Client: The target is a fumarylacetoacetase-like C-terminal domain-containing protein from Hyphomicrobiales: MLNQENLTAIKIAIEKEIKLGKKQVGWKLGFGSQAGLKALGINRPLIGALFDSGEIRSNTKIDLEAVIEPRVEAELAAHISSDIPSDATFDQIKNCISSLVAGIEFVDFHSPPKSPAFVLSENIYQRGWIVDVDKRTGWGDGVNNCQITATMGPERWEPFENIETLIGTLEDNFGECNLVANQLGRGILRDDVILLGSMFPPHPVNMSDFVVSMNGSEIALGFKS

The starting design is a 93-residue minibinder: HLSDADKFLIKFLLFFVRLDHRWKFQDFKKQLLEDGEIDEDTPEDEIREMFRDEYKDELADEFRDAIEEVVDEDEVEEVFEEFGEEALDDFFN

Predicted starting complex, target first:
């Protein structure tokens, strides 16, 4: 459970975007890997928000002119098929998942992550996101059988470990997300997208496309100066 | 001998140590100007070498601390030579 300072920070960040006319369409987990938890001195991931204005179509090329320290992240994402009850068990949560798919997050680390509240005040550095289409497969064979690979030019990241070892268990992560989402007064709603955390270190961008593949389906993000 | 998981964890931890130090050059330059150790005519390359001399050991120690979170103490220097020295060079160059 987030402390009150952290809840206030993300609440203000969300209210600011809503006042600008943006619609929240989901949630994101950040800093939930062993390294992220250690870097911020936290024991649960941070919960940020996804907005319609941040959605990028696959194969778009992003202009880097106004971005200070851009990074890309390969993530597991979930499409939500029905509202998640505030007191949902993990079995109930799984029944609300429409599919698990590949995701890309585009972030700008424009300032150091000096505290959890600061990171939350910046909506965990997010500048944009892509998720693959809803496959309508539900939970499928489970999260540990989902293999995500990524490339950028000659560089390739191959699966070497199950996903829940890298990003934390989905039971704990959805539990935390549902708890925080309800404490913020919205919950996790039908048609939401959830970015479940990065499986690889944030990667610098260059003129090569960043391509993320999962189970034979792929999404991509490109860049231009 | 590092697993692929340990290699990725090390790279992620070193990235965050680097991120905490990204902005320090401008603060360092400002302090040197205020102290009179440089002036506005001092070449940037000279200032960057002073910066590296001042911060290289500190950053290297922080990288070693991060590596020690993943490997045993007696493996830290070997892993630092493989991953940490490259990360230092990238940060200062």
């Amino acid at each position: 459970m987030l402390n009150q300072e952290n809840l206030t920070a993300i609440k203000i960040a969300i209210e600011k975007e809503i006042k600008l006319g943006k619609k929240q369409v989901g949630w994101k987990l950040g800093f939930g890997s062993q390294a992220g938890l250690k870097a911020l001195g936290i024991n649960r991931p941070l919960i940020g928000a996804l907005f319609d204005s941040g959605e990028i179509r696959s194969n778009t090329k992003i202009d880097l002119e106004a971005v200070i320290e851009p990074r890309v992240e390969a993530e597991l994402a979930a499409h939500i098929s029905s509202d998640i009850p505030s007191d949902a068990t993990f079995d109930q949560i799984k029944n609300c998942i429409s599919s698990l798919v590949a995701g890309i997050e585009f972030v700008d680390f424009h300032s150091p992550p000096k505290s959890p509240a600061f990171v939350l005040s910046e909506n965990i550095y997010q500048r944009g996101w892509i998720v693959d289409v809803d496959k309508r497969t539900g939970w499928g064979d489970g999260v540990n059988n989902c293999q995500i690979t990524a490339t950028m030019g000659p560089e390739r990241w191959e699966p070497f470990e199950n996903i829940e070892t890298l990003i934390g268990t989905l039971e704990d992560n959805f539990g935390e997300c549902n708890l925080v989402a309800n404490q913020l007064g919205r919950g996790i709603l039908r048609d939401d997208v959830i970015l479940l955390g990065s499986m690889f270190p944030p990667h610098p961008v260059n003129m090569s496309d960043f391509v993320v593949s999962m189970n034979g389906s792929e999404i991509a993000l490109g860049f231009k100066s | 001998h590092l697993s692929d998981a340990d290699k990725f964890l090390i790279k992620f931890l070193l990235f965050f140590v680097r991120l905490d130090h990204r902005w320090k050059f401008q603060d360092f330059k400002k302090q040197l100007l205020e102290d009179g150790e440089i002036d506005e005519d001092t070449p940037e390359d000279e200032i960057r070498e002073m910066f590296r001399d001042e911060y290289k050991d500190e950053l290297a120690d922080e990288f070693r601390d991060a590596i020690e979170e993943v490997v045993d103490e007696d493996e830290v220097e070997e892993v630092f030579e493989e991953f940490g020295e490259e990360a230092l060079d990238d940060f200062f160059n």

How does it sit?

Consultant: All structures and outcomes here are computed, not measured. The binder lays its first helix across the target. Binder D4, A5 and F8 meet target F160, while binder L9, F12, L13 and F16 line the target helix from Q34 to A39. Binder F15, L19, R22 and W23 reach the target loop from F109 to P113. Each design builds on the best so far, the parent sequence.

Client: Binder F16 touches target F31 and A39, and binder E69, on the second helix, forms a salt bridge with target K38. What does F16V+E69V do to the strength of the complex?

Consultant: It is predicted to weaken it, and no reliable pose emerges. Lost aromatic packing or the lost charge pair could be responsible.

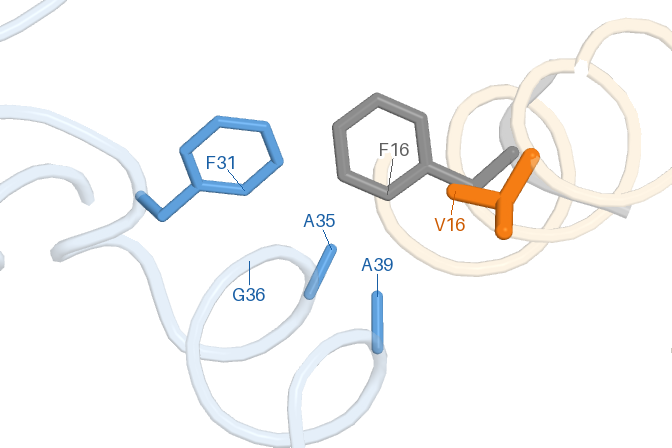
F16V near target F31, A35, G36 and A39, with the old side chain gray, the new one orange and target residues blue. Here and below, any dashes link polar atoms that lie close in one sampled model; the discussion ignores those that don't recur across predictions.

Client: Binder F15 rests against target R71, F109 and P202, and binder W23 against target P112. Does F15W+W23Y hurt or help binding?

Consultant: It hurts, in the prediction. The binder's placement becomes uncertain, and neither replacement can be blamed alone.

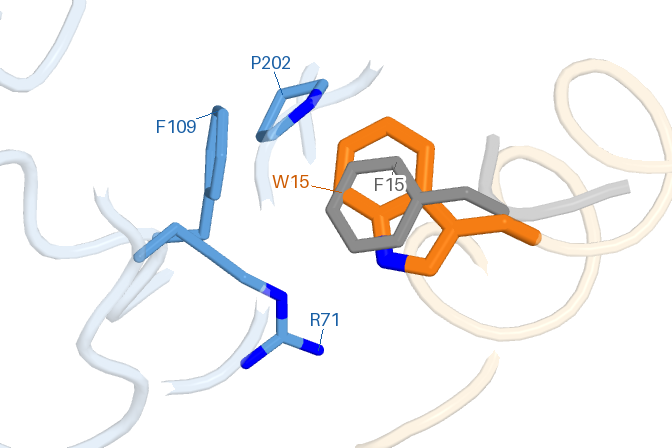
F15W beside target R71, F109 and P202.

Client: At those same positions, is binding preserved with F15Y+W23K?

Consultant: No, predicted binding is reduced. Both replacements add polarity, which may suit these surfaces poorly, but there is no dependable pose to check.

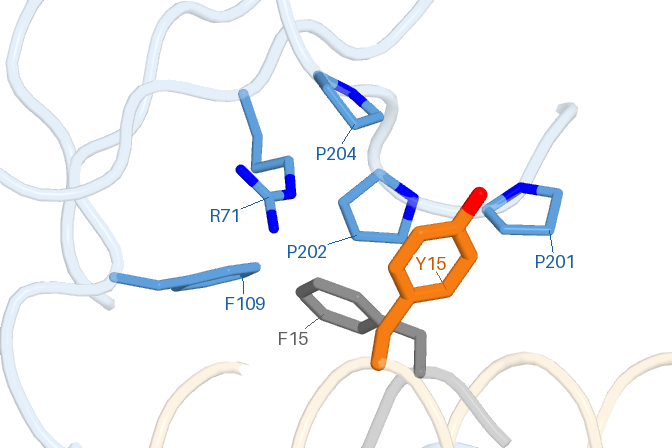
F15Y among target R71, F109, P201 and P202.

Client: With only the ring on target P112 changed, is W23H a stronger binder?

Consultant: No, it is expected to bind about as well. Its pose is unresolved, so contacts offer no explanation. The starting design remains the parent sequence.

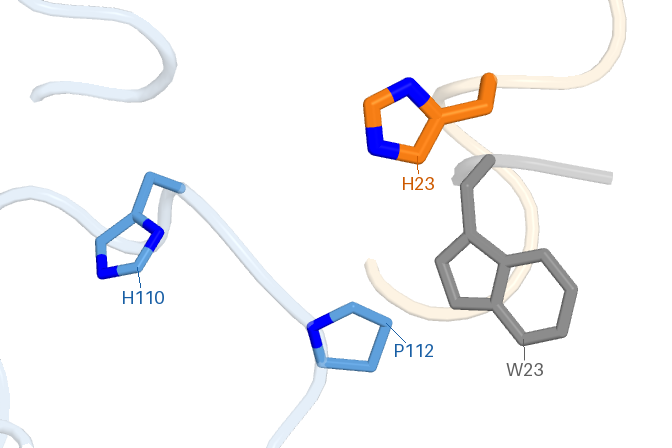
W23H near target H110 and P112.

Client: E69D shortens the binder's salt-bridge partner for target K38. Suppose I claim it binds better than the parent sequence. Do you agree?

Consultant: I disagree; it is computed to be about equal. D69 touches target K38 without the bridge, suggesting that the bridge contributes little.

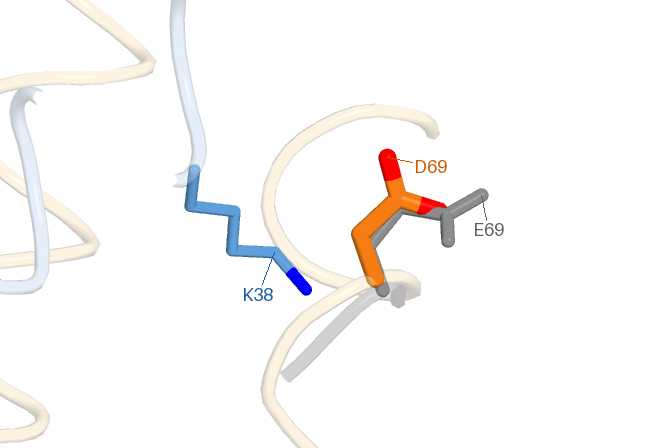
E69D beside target K38, with the old binder laid onto the new pose.

Client: Binder F8 sits against target F160, F200 and P201. Where does F8Y land relative to the parent sequence?

Consultant: On par in predicted binding, so it is not kept. Tyrosine retains those neighbors and adds target W157, while binder A5 reaches target E161, all without evident benefit.

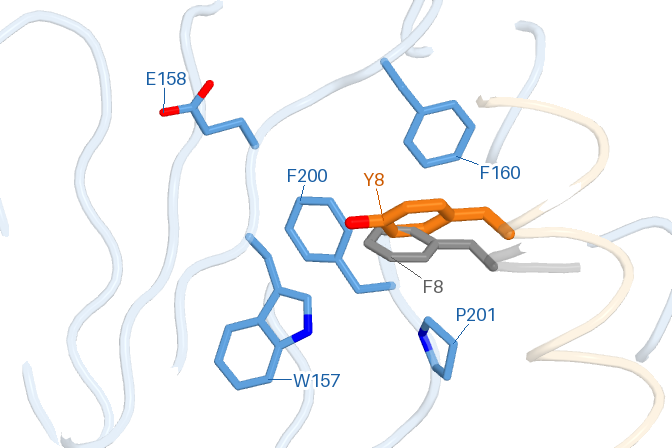
F8Y among target W157, F160, F200 and P201.

Client: And what does F8H, at that same site, do to the strength of the complex?

Consultant: It strengthens the modelled complex and joins the parent sequence. H8 keeps target F160 and F200 and trades P201 for L166, as several other contacts shift. A smaller ring able to hydrogen bond may fit this site better.

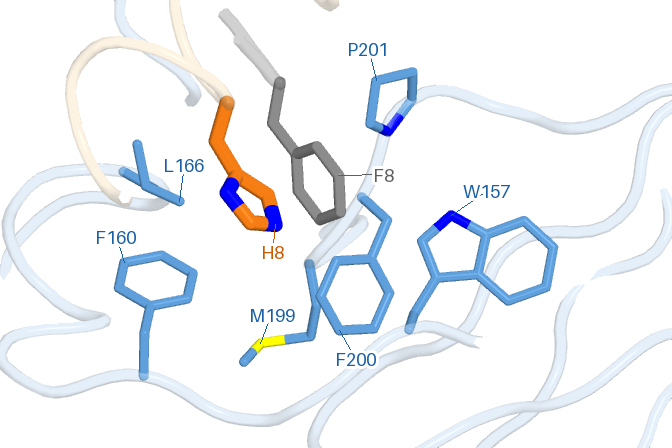
F8H among target F160, L166, M199, F200 and P201.

Client: Binder F12 now contacts target S33, A35, F200, P201 and P202. Say whether G in its place, F12G, hurts or helps.

Consultant: It helps predicted binding and is carried forward. G12 only grazes target A35 and P201, and binder D4 regains a contact with target F160 that was lost with F8H. Glycine usually destabilizes a helix, so the gain suggests that the ring was crowding the interface.

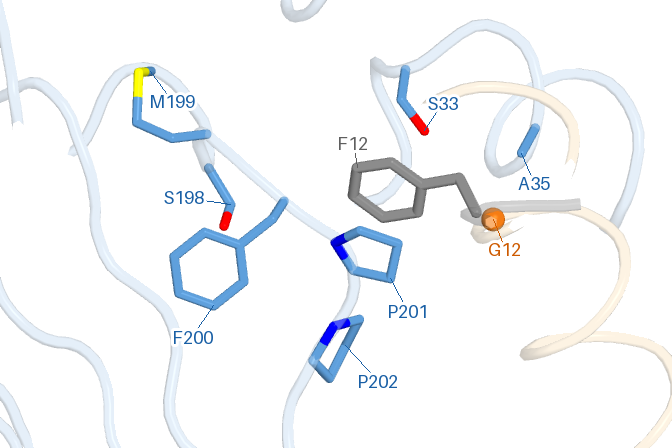
F12G facing target S33, A35, F200, P201 and P202.

Client: Binder F16 now covers target F31, A35, G36 and A39. Is binding preserved with F16E?

Consultant: No, it is predicted to fall. Glutamate reaches only target A35 and A39, and its charge probably suits this nonpolar patch poorly.

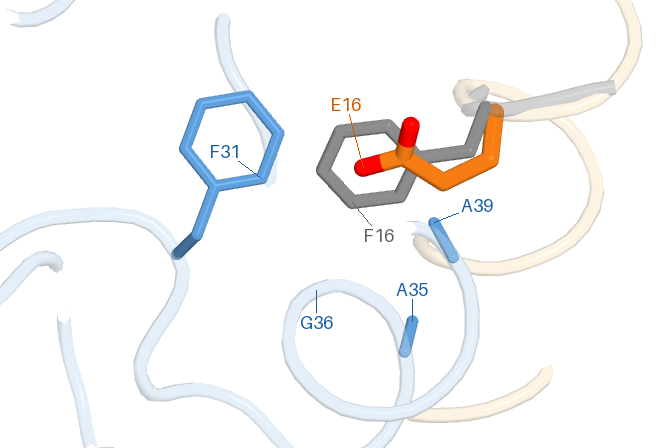
F16E against target F31, A35, G36 and A39.

Client: Binder F15 lies against target F109 and P202. Is the F15Y design a stronger binder?

Consultant: No, it is predicted to be far weaker. Y15 hydrogen bonds to target R71 and keeps P202 but loses F109. Accommodating the hydroxyl may pull the ring away from a more valuable aromatic contact.

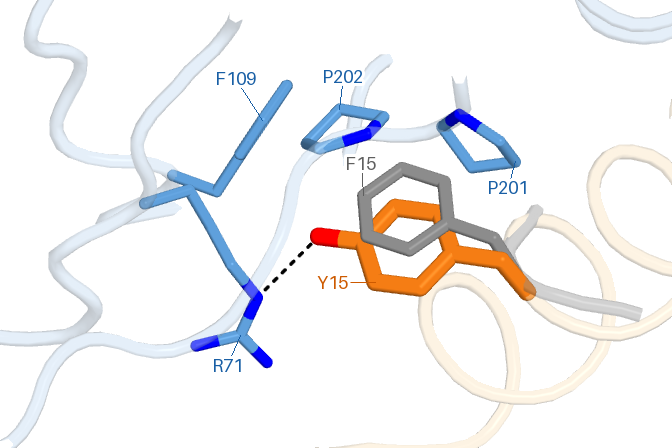
F15Y beside target R71, F109, P201 and P202.

Client: F16A removes the ring over target F31, A35, G36 and A39. The claim is that it beats the parent sequence. Agree or disagree?

Consultant: Disagree; computed binding is far worse, with no trustworthy pose. A methyl group is presumably too small to cover the patch.

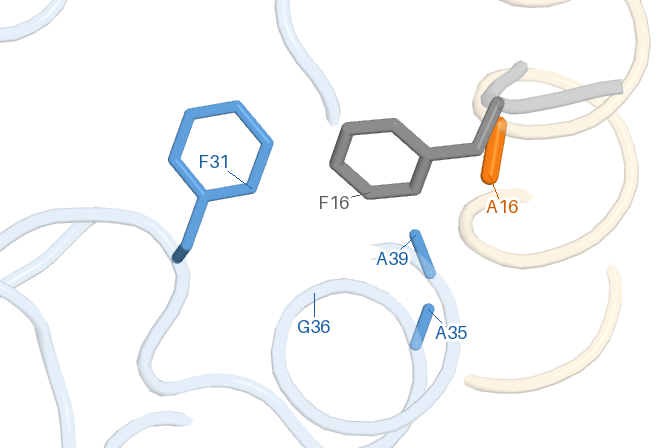
F16A near target F31, A35, G36 and A39.

Client: Binder D4 leans on target F160. Where does D4A land relative to the parent sequence?

Consultant: Level with it in the predictions, so D4 stays. Alanine also touches target F160, which suggests that this contact needs no charge.

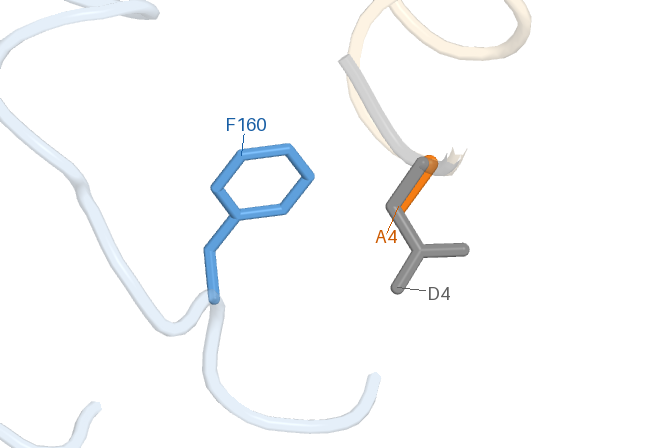
D4A next to target F160.

Client: Back at the binder ring on target F109 and P202, what does F15I do to the strength of the complex?

Consultant: It is expected to weaken it. I15 touches target P201 and P202 but misses F109, and binder L19 loses target P113. Hydrophobicity alone seems insufficient without the ring's reach.

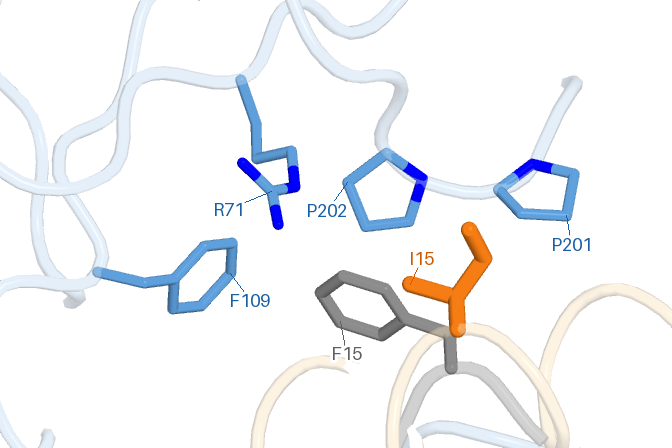
F15I among target R71, F109, P201 and P202.

Client: Does F16L hurt or help, where the binder's phenylalanine spans target F31, A35, G36 and A39?

Consultant: It hurts predicted binding. Leucine keeps only the two alanines, and binder L13 loses target K38. The patch appears to need a broad, flat side chain, so F16 stays.

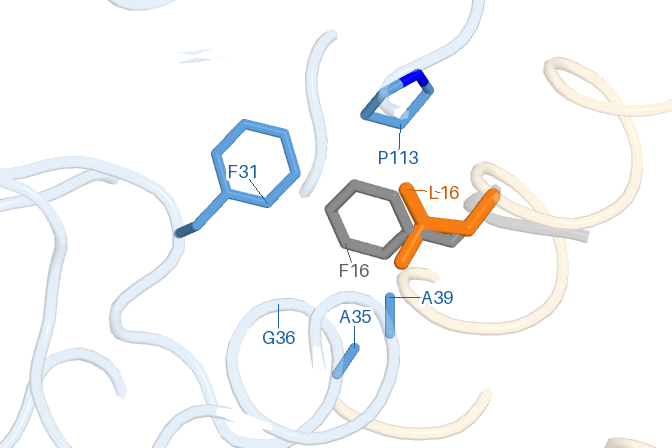
F16L against target F31, A35, G36 and A39.

Client: Binder W23 now lies along target H110, S111 and P112. Is binding preserved with W23H in this parent sequence?

Consultant: Preserved and improved, by prediction, so H23 is kept. It touches target S111 and P112 and hydrogen bonds to the backbone of target F109, though binder L19 loses target P113. The same replacement is neutral in the starting design; perhaps H8 and G12 seat the helix so that this bond can form.

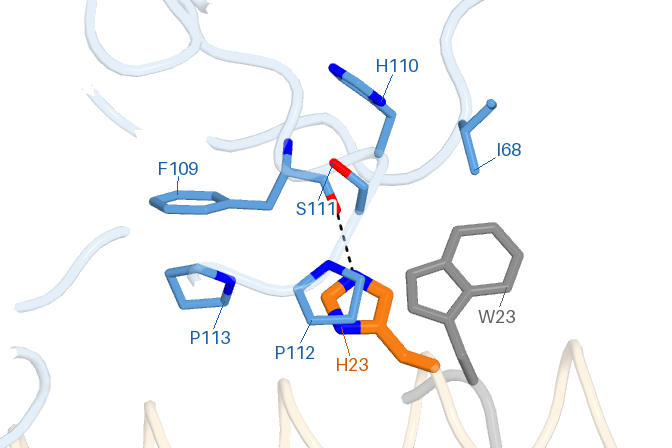
W23H along target F109, H110, S111 and P112.

Client: Binder R18 has no consistent target partner, and binder Q26 hydrogen bonds to the target's E69. Is R18E+Q26R a stronger binder?

Consultant: Yes, it is modelled as stronger and becomes the parent sequence. E18 forms a salt bridge with target R71. R26 forms another with target E69, and lies against target I68, hydrogen bonding to its backbone. Binder R22 loses its own bridge to target E69 and sits near the like-charged target R71. Better charge matching probably outweighs that cost, but neither replacement can be credited alone.

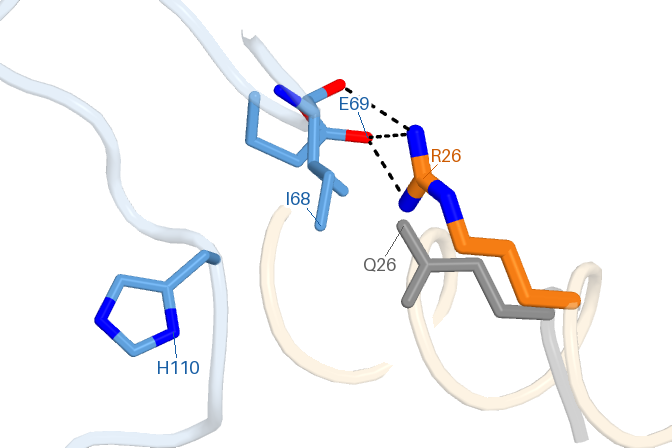
Q26R near target I68, E69 and H110.

Client: Binder H23 bonds to the target F109 backbone and touches target H110, S111 and P112. If I claim H23V is a better binder, do you agree?

Consultant: I disagree; it is predicted to bind far worse. V23 retains only target P112, and binder R26 swaps its backbone bond from target I68 to H110. Valine's side chain cannot hydrogen bond, and it probably leaves too much of the loop uncovered.

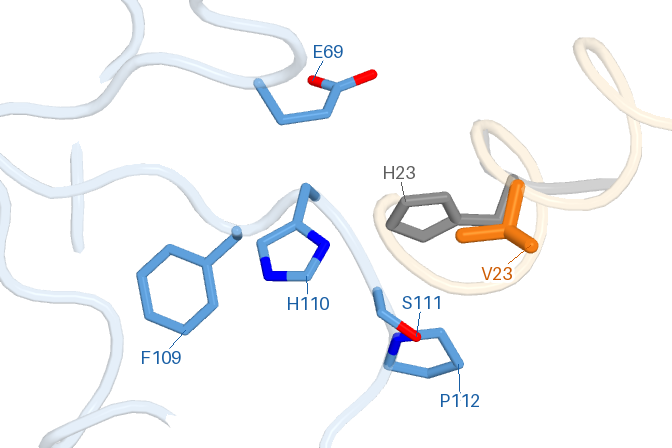
H23V beside target F109, H110, S111 and P112.

Client: Which design is best overall?

Consultant: F8H+F12G+R18E+W23H+Q26R, which is predicted to bind far better than the start: HLSDADKHLIKGLLFFVELDHRHKFRDFKKQLLEDGEIDEDTPEDEIREMFRDEYKDELADEFRDAIEEVVDEDEVEEVFEEFGEEALDDFFN

Its interface is modelled with confidence. Binder H8 touches target L166 and hydrogen bonds to the backbone of target M199, while binder L19 contacts target E69, F109 and P113.

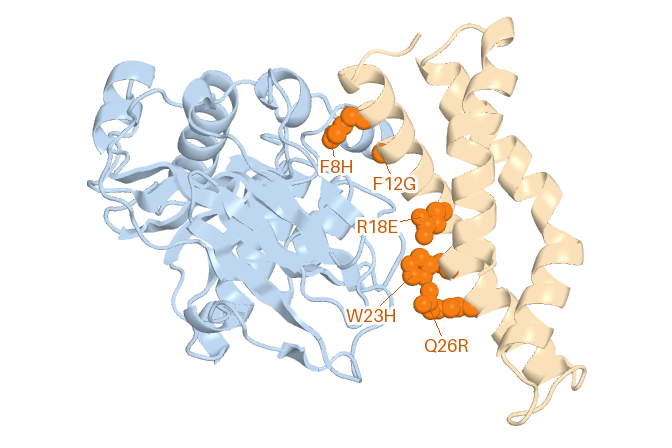
The whole final complex, with the target pale blue, the binder pale orange and side chains that differ from the start as orange spheres.

Client: What does this target want from a binder?

Consultant: The predictions favor a helix with a hydrophobic middle and polar contacts on either side. Binder F15 against target F109 and P202, and binder F16 over target F31, A35, G36 and A39, carry the middle, flanked by binder L9, L13 and L19. Binder position 12 does better with glycine than with a bulky ring. Histidines at binder positions 8 and 23 offer compact rings that bond to target backbone. An acid at binder 18 together with a base at 26 complements target R71 and E69.

The predictions argue against shrinking or charging binder F16, putting tyrosine or isoleucine at 15, or placing valine at 23. An added contact is no guarantee of improvement: the tyrosine at 15 gains a hydrogen bond yet loses its aromatic partner, and predicted binding falls sharply.